Mutating an antibody Fv against septation protein SpoVG

The target is septation protein SpoVG from an unclassified Candidatus Omnitrophota bacterium, possibly a single domain of it: MLNFTVKRLYRFDGEGSLKAIADVAIGEEFLVKGFRVVEGKKGIFVSGPQQAGNDGKWYPTAYPLNDEIKKELEKVVMEAFGNGE

The starting Fv, numbered sequentially along each chain, is: VH: QVQLVQSGGEVKKPGASVKVSCKASGYDDDYYSISWVRQAPGQGLEWMGWIRPGDGAIKYAQKVQGRVSMTIDTHTSTANMELRSLRSDDTAVYYCAKYYSITDESGRTWDKMVWGQGTTVTVSS VL: DVVMTQSPLSLPVTLGQPASISCRSSQSLLSSKGVTYLSWFQQRPGQSPRRLIYKVSNRDSGVPDRFSGSGSGTDFTLKISRVEAEDVGVYYCMQNLEFPYTFGGGTKVEIK

Predicted starting complex, target first:
Amino acid sequence: MLNFTVKRLYRFDGEGSLKAIADVAIGEEFLVKGFRVVEGKKGIFVSGPQQAGNDGKWYPTAYPLNDEIKKELEKVVMEAFGNGE
Amino acid sequence: QVQLVQSGGEVKKPGASVKVSCKASGYDDDYYSISWVRQAPGQGLEWMGWIRPGDGAIKYAQKVQGRVSMTIDTHTSTANMELRSLRSDDTAVYYCAKYYSITDESGRTWDKMVWGQGTTVTVSS
Amino acid sequence: DVVMTQSPLSLPVTLGQPASISCRSSQSLLSSKGVTYLSWFQQRPGQSPRRLIYKVSNRDSGVPDRFSGSGSGTDFTLKISRVEAEDVGVYYCMQNLEFPYTFGGGTKVEIK
């Protein structure tokens, strides 16, 4: 199973839906920066890193390819977010 | 250690504009916010606004809404605050302040705040 | 806007004695997540502000343990257990729960 480790998590206090940005190591060997912890209407969720396009829209740059890995990634990021409160 | 170095003091006439810059020196983290705070002579601190480059969020205090613009050039690590249509009551020392909160791999959270040295803006006829 | 009211406005203190500064907010500073967003700042003469305390009671790095913060809801206190000469300056509370962030009017601490 793919291993995820949050290397650092930047917290944003106060107003706004963006609650944190996390940098996640994959297999202890590859770092993906910019996973977002977002408060939506249905609760807090994890969104992958994004890059602004020339059209002003945001495009994902890294994301899980299946639900099992997606759930594990979300679990690891949400645990890191909750533990530092 | 990060230091914030602000542009030099300025003397302006009413109706003019001023641009105060705030540059980070030393190592810096990727995700932070910059607040601008001013202090009139002999007075307390007044928050003017806040900008966060990570998600592009900007908030201005209502008192300066419409006259202020805040930007950050992440390539040069420089924040700028422009205040337009200056009045004599805009005479103040203008500070930038950088804030971020980091949770490290061990689960320990660090809050950091760093202030610039201040930029005196004098508005007189 | 959240109004932050400090007392006293001026606080003459004797070296080595305790000092206490009060701050009251016009509304609760407790967030929905159970975190209270109240900070204390020190401004020594001729210097930039320096944060002392965040989230009511957490000392910033390098802040001496003679400084402590307490309080909840709308009522907050900064205490200096034994005042030293370097503690002269103006102290501000600030809320950062709601925009615009707002400061108290300041408390000037002087040595008698």

All structures and binding outcomes described here come from computation, and none has been measured.

1. Heavy A57I, in CDR-H2, is predicted to be helpful. Ala57 has no lasting contact with the target, whereas Ile57 reaches Glu15 in a target loop. The larger side chain probably adds buried surface against the aliphatic part of that glutamate. This design becomes the running best.

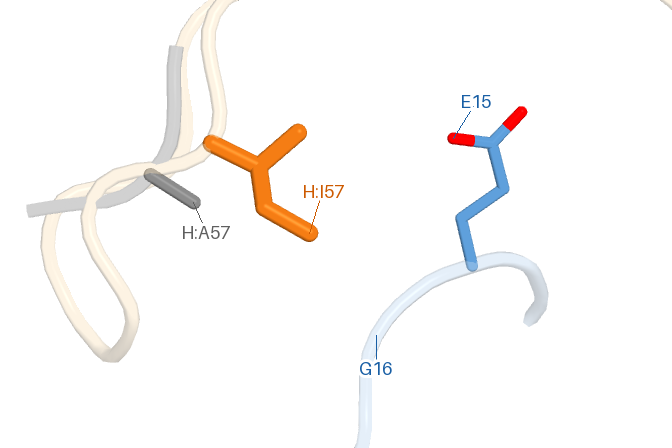
Heavy A57I beside target Glu15 and Gly16, with the old side chain in gray, the new one in orange and target residues in blue. These views use one predicted model apiece and draw its polar contacts as dashes; the description keeps to bonds found in a majority of the models.

2. Heavy S101I, in CDR-H3, gives a better predicted binder. Ser101 holds target Arg11 only through a main-chain hydrogen bond. Ile101 keeps that bond and also rests against Arg11 and Asp13, so the gain plausibly comes from adding side-chain packing to the backbone pairing. Nearby, heavy Tyr99 gains a hydrogen bond to Asp13 and heavy Ile102 meets target Arg8, although heavy Asp111 now lies near the equally negative Asp13. The mutation is carried forward.

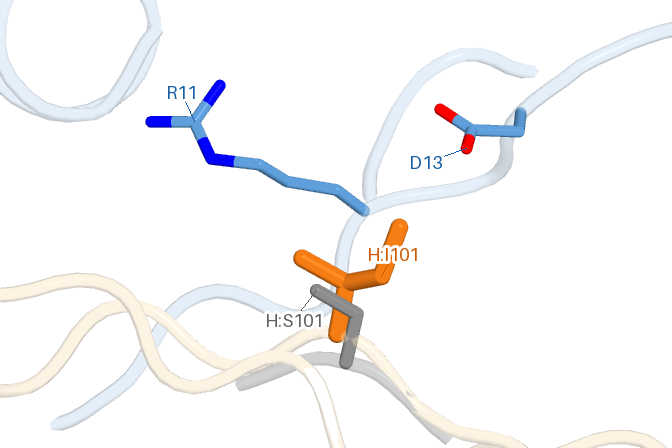
Heavy S101I with target Arg11 and Asp13.

3. Heavy I101T with heavy I102L is computed to be unfavorable. Thr101 retains the backbone bond and the packing at target Arg11 but no longer touches Asp13, which also loses its hydrogen bond from heavy Tyr99. Leu102 contacts target Arg8 and Tyr10 just as isoleucine does. The looser hold on Asp13 is a likely cost, but the two mutations cannot be separated.

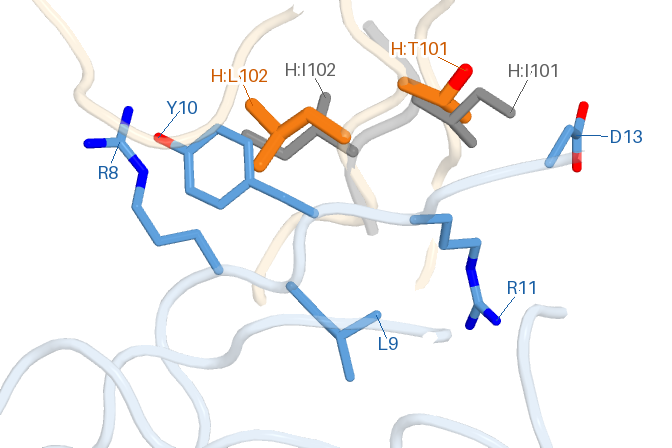
Heavy I101T and I102L with target Arg8, Leu9, Tyr10, Arg11 and Asp13.

4. With heavy D29T and heavy T109S together, the design is expected to be a much weaker binder. In CDR-H1, Asp29 forms a salt bridge with target Lys33, and the neutral Thr29 makes no persistent contact in its place. In CDR-H3, Ser109 preserves the threonine's hydrogen bond to the backbone of target Gly84. The lost charge pair is the visible change, though the missing methyl group at 109 may matter too.

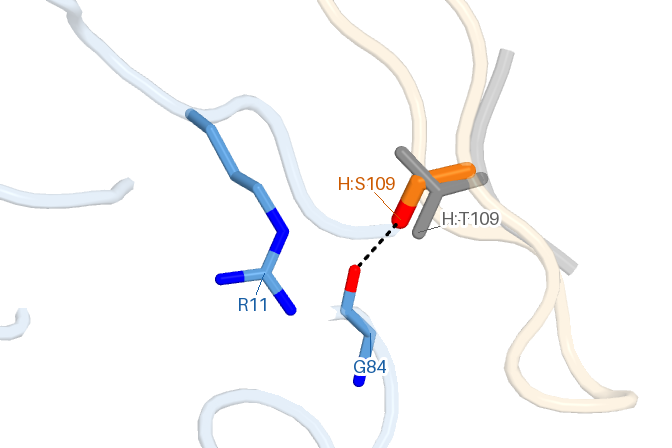
Heavy T109S with target Arg11 and Gly84.

5. Heavy T109H alone is predicted to be very harmful. His109 still hydrogen-bonds to the backbone of target Gly84, and heavy Asp29 even picks up contact with target Tyr10, so the contacts do not explain the drop. Perhaps the ring fits poorly where a compact threonine sits comfortably.

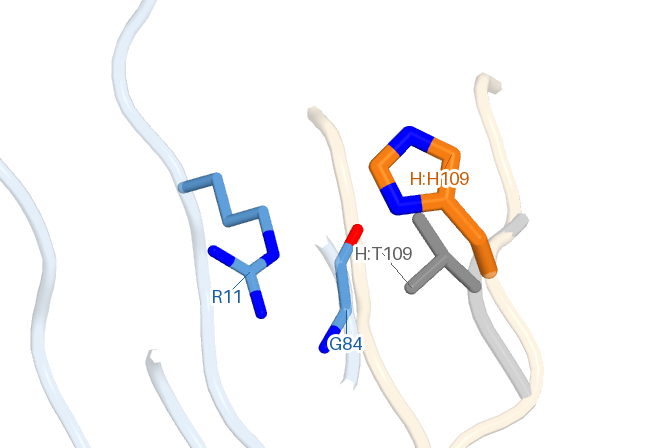
Heavy T109H with target Arg11 and Gly84.

6. Combining heavy E105I with light F99R yields a poorer predicted binder. Ile105, in CDR-H3, keeps the packing against target Thr5 and Lys7 and the backbone bond to Lys7, but cannot replace the glutamate's salt bridge with that lysine. In CDR-L3, Phe99 has no stable contact in the running best, and Arg99 only grazes target Glu15. The bond from heavy Tyr99 to target Asp13 also disappears. A real charge pair seems to have been traded for a marginal contact, though neither mutation is tested alone.

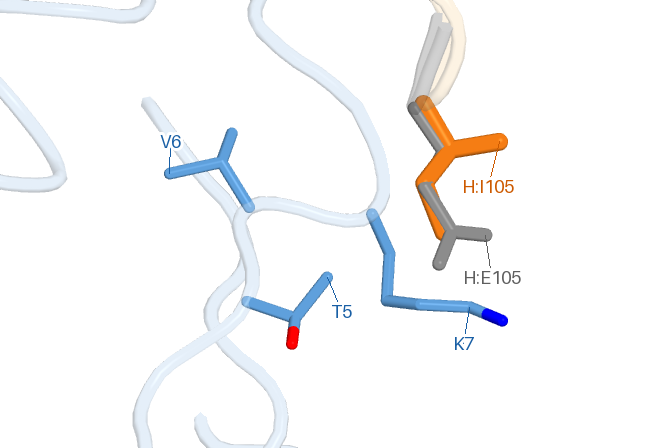
Heavy E105I with target Thr5, Val6 and Lys7.

7. Heavy I101E is computed to be strongly unfavorable. Glu101 maintains the backbone bond and packing with target Arg11, but forms no salt bridge with it. Where isoleucine lies against target Asp13, there is now a second carboxylate, and the hydrogen bond from heavy Tyr99 is lost. Repulsion from Asp13 is the likely explanation.

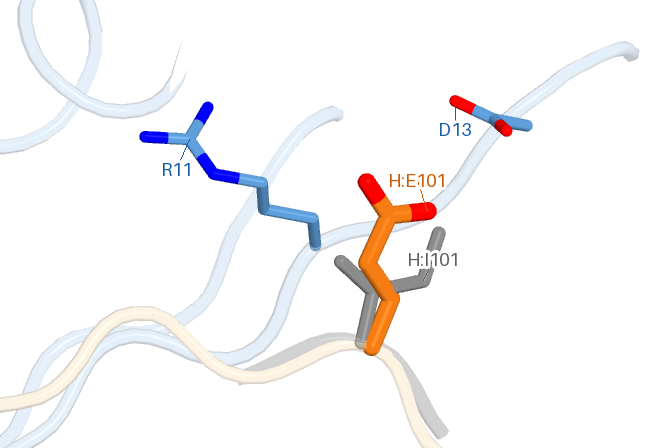
Heavy I101E with target Arg11 and Asp13.

8. Heavy D29F makes for a far poorer predicted binder. The salt bridge to target Lys33 gives way to a hydrogen bond involving the backbone. Heavy Tyr32 gains contact with target Tyr10, but heavy Gly54 loses a backbone hydrogen bond to target Arg36, and heavy Glu105 loses its main-chain pairing with target Lys7. The ring appears both to remove a useful charge and to disturb how other loops sit.

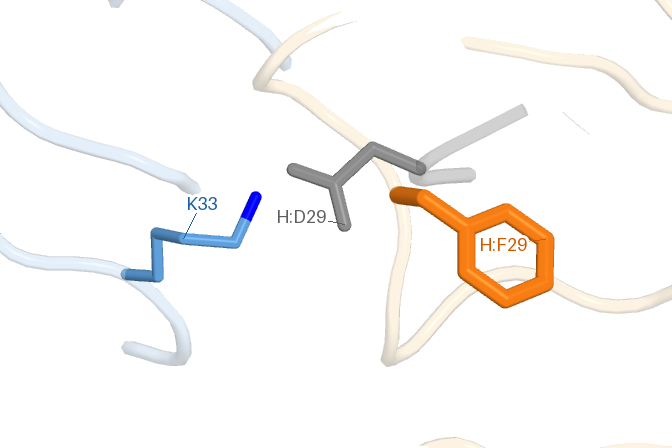
Heavy D29F with target Lys33.

9. Heavy P53T together with heavy D111N is predicted to be helpful. Pro53, in CDR-H2, makes no consistent contact, and Thr53 only brushes target Phe12. In CDR-H3, Asn111 has no lasting contact either, but it removes the negative charge that Asp111 places near target Asp13. Relief of that repulsion is an attractive explanation, although replacing the proline could also let CDR-H2 settle differently. The gain comes despite heavy Asp30 now lying near the acidic target Asp23. Both mutations join the running best.

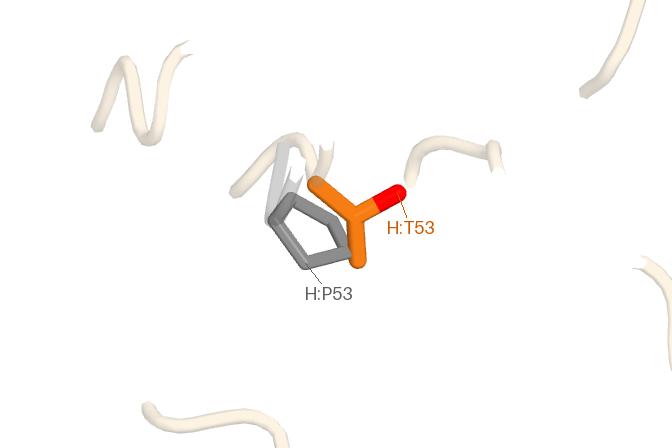
Heavy P53T, with no target residue close enough to be drawn.

10. Heavy G54D paired with heavy I101S is expected to give a much weaker binder. Gly54, in CDR-H2, lightly touches target Phe12, Leu18, Ile21 and Arg36. Asp54 contacts only Ile21, and neighboring heavy Asp55 loses Leu18, suggesting that this largely hydrophobic patch has little tolerance for a carboxylate there. Ser101 keeps the backbone bond to target Arg11 but gives up the packing against Arg11 and Asp13. That reverses the gain of design 2, so the share due to Asp54 is uncertain.

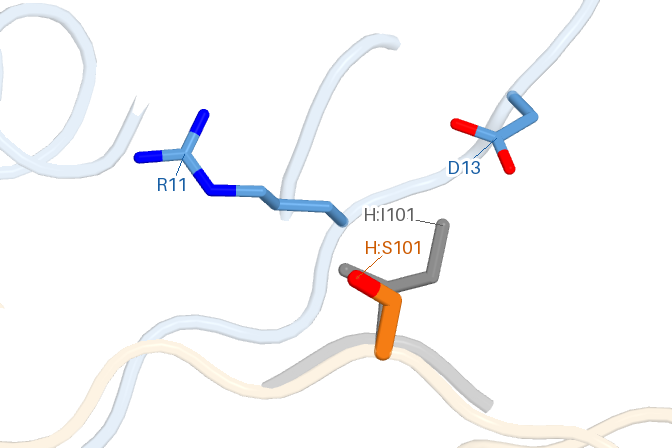
Heavy I101S with target Arg11 and Asp13.

11. Heavy D29E with heavy I101F is predicted to be harmless, but brings no clear gain. In the current running best, Asp29 pairs with target Arg8. Glu29 keeps this salt bridge and adds a hydrogen bond and packing with target Tyr10. Phe101 reproduces the isoleucine's contacts with target Arg11 and Asp13, and heavy Thr103 gains packing against target Leu9. Each replacement seems to do its predecessor's job, although opposing effects could cancel. The running best is unchanged.

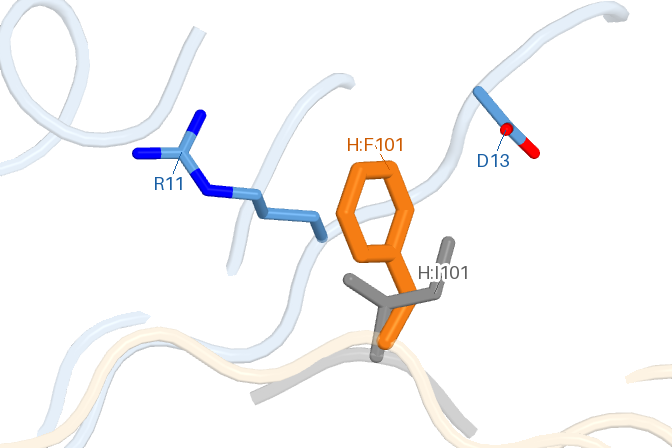
Heavy I101F with target Arg11 and Asp13.

12. Heavy G107E, in CDR-H3, is computed to be about neutral. Gly107 skims target Gly84, while Glu107 leans against the adjacent Asn83 without finding a charged partner. This spot near the target's C-terminus apparently has room for the side chain but offers little in return, and the mutation is not kept.

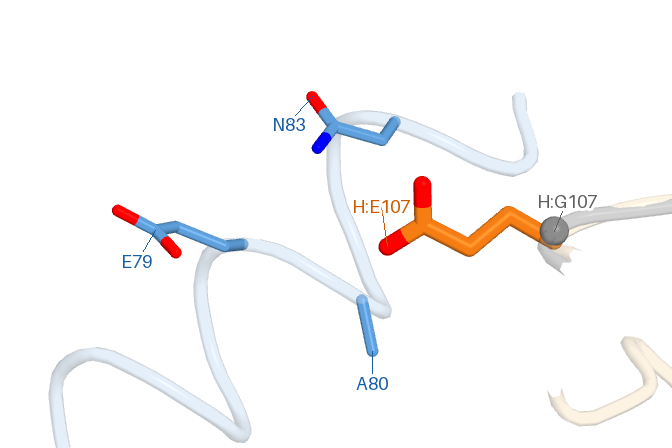
Heavy G107E with target Glu79, Ala80 and Asn83.

13. Heavy T109E produces a poorer predicted binder. Glu109 forms a salt bridge with target Arg11, but the hydrogen bond to the Gly84 backbone goes, as does the one from heavy Thr103 to Arg11. The new charge pair seems to compete for an arginine that is already well engaged, at a net cost.

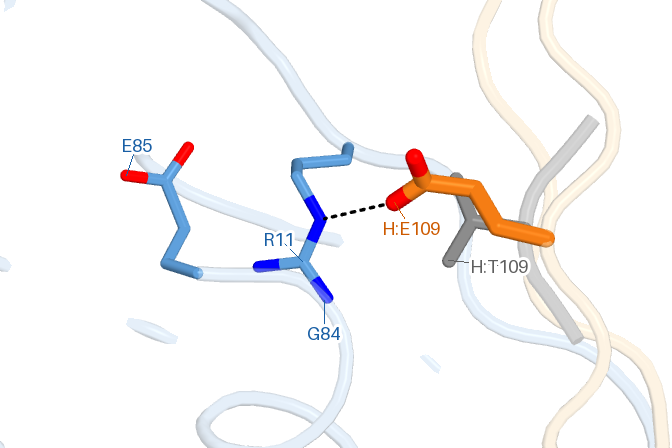
Heavy T109E with target Arg11, Gly84 and Glu85.

14. Heavy I101E, now made in the design carrying Thr53 and Asn111, is predicted to be harmful. As in design 7, the contacts with target Arg11 survive, while packing against target Asp13 is replaced by a close approach of two negative charges. Seeing this in both backgrounds strengthens the case for repulsion.

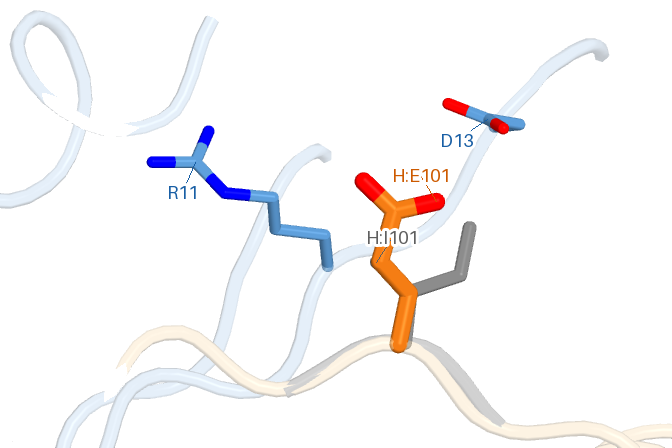
Heavy I101E with target Arg11 and Asp13.

15. With heavy I101L and heavy D104N, the Fv is expected to be a weaker binder. Leu101 holds on to target Arg11 but misses Asp13, which hints that shape matters here as well as hydrophobicity. Residue 104, also in CDR-H3, makes only glancing contact with target Lys7 as either aspartate or asparagine, though neutralizing it could reduce attraction to the lysine. Either mutation may be responsible.

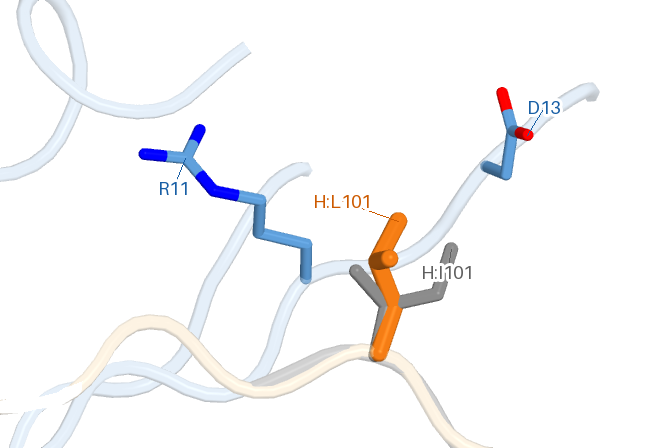
Heavy I101L with target Arg11 and Asp13.

16. Heavy Y99N, in CDR-H3, is predicted to be harmless, with no clear benefit. The short Asn99 loses the tyrosine's hydrogen bond to target Asp13, but light Tyr37 in CDR-L1 forms one instead. That exchange may explain the even result, and it cautions against blaming earlier losses on the Tyr99 bond alone. The mutation is not carried forward.

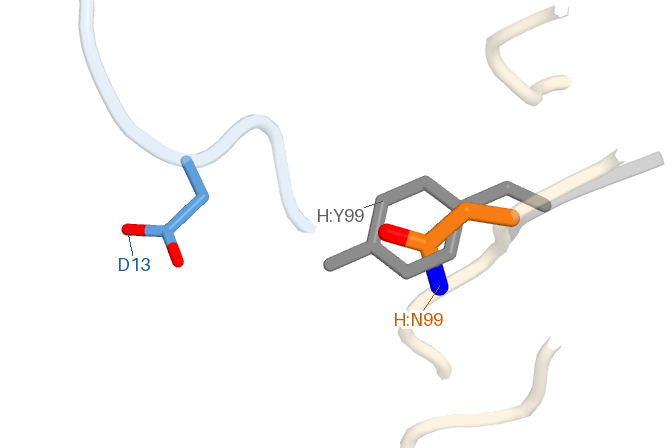
Heavy Y99N with target Asp13.

Design 9 is the best overall, carrying heavy P53T, A57I, S101I and D111N. It is a far better predicted binder than the start, and its interface is modelled with confidence.

Its sequences are: VH: QVQLVQSGGEVKKPGASVKVSCKASGYDDDYYSISWVRQAPGQGLEWMGWIRTGDGIIKYAQKVQGRVSMTIDTHTSTANMELRSLRSDDTAVYYCAKYYIITDESGRTWNKMVWGQGTTVTVSS VL: DVVMTQSPLSLPVTLGQPASISCRSSQSLLSSKGVTYLSWFQQRPGQSPRRLIYKVSNRDSGVPDRFSGSGSGTDFTLKISRVEAEDVGVYYCMQNLEFPYTFGGGTKVEIK

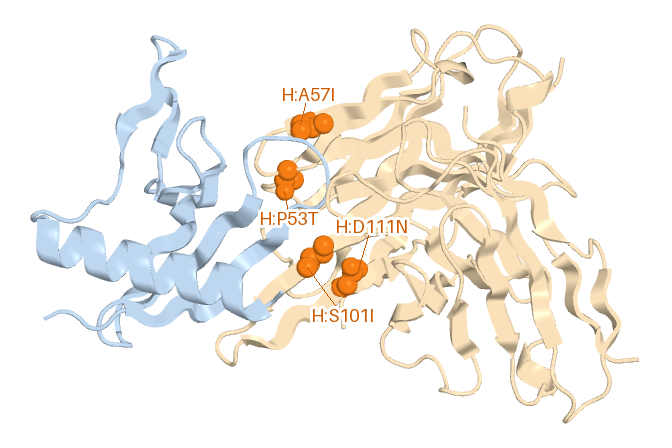
The whole final complex, with the target in pale blue, the binder in pale orange and side chains that differ from the start as orange spheres.

The predictions favor a binder that lays CDR-H3 along the target strand from Lys7 to Arg11, with heavy residues 101 and 103 bonding main chain to main chain with Arg11 and Leu9. Position 101 does best with a hydrophobic side chain that covers both Arg11 and Asp13: isoleucine, or possibly phenylalanine. Heavy Ile102 covers target Arg8 and Tyr10, while heavy Tyr31 lies against target Tyr10, Phe12 and Ile21. Isoleucine is preferred to alanine at heavy 57, although its contact with target Glu15 is not a steady feature of the final model. Threonine is the best residue tried at heavy 109, where it bonds to the target Gly84 backbone.

Around this core, the models favor matched charges: an acid at heavy 29 for target Arg8 or Lys33, heavy Glu105 for target Lys7, and light Lys55 and heavy Lys59 for target Asp13 and Glu15. They argue against acids near Asp13, at heavy 101 and probably 111, against removing the acid at heavy 29, and against histidine or glutamate at heavy 109. More tentatively, heavy 54 is best left as glycine. An added salt bridge is not expected to pay when it displaces existing hydrogen bonds.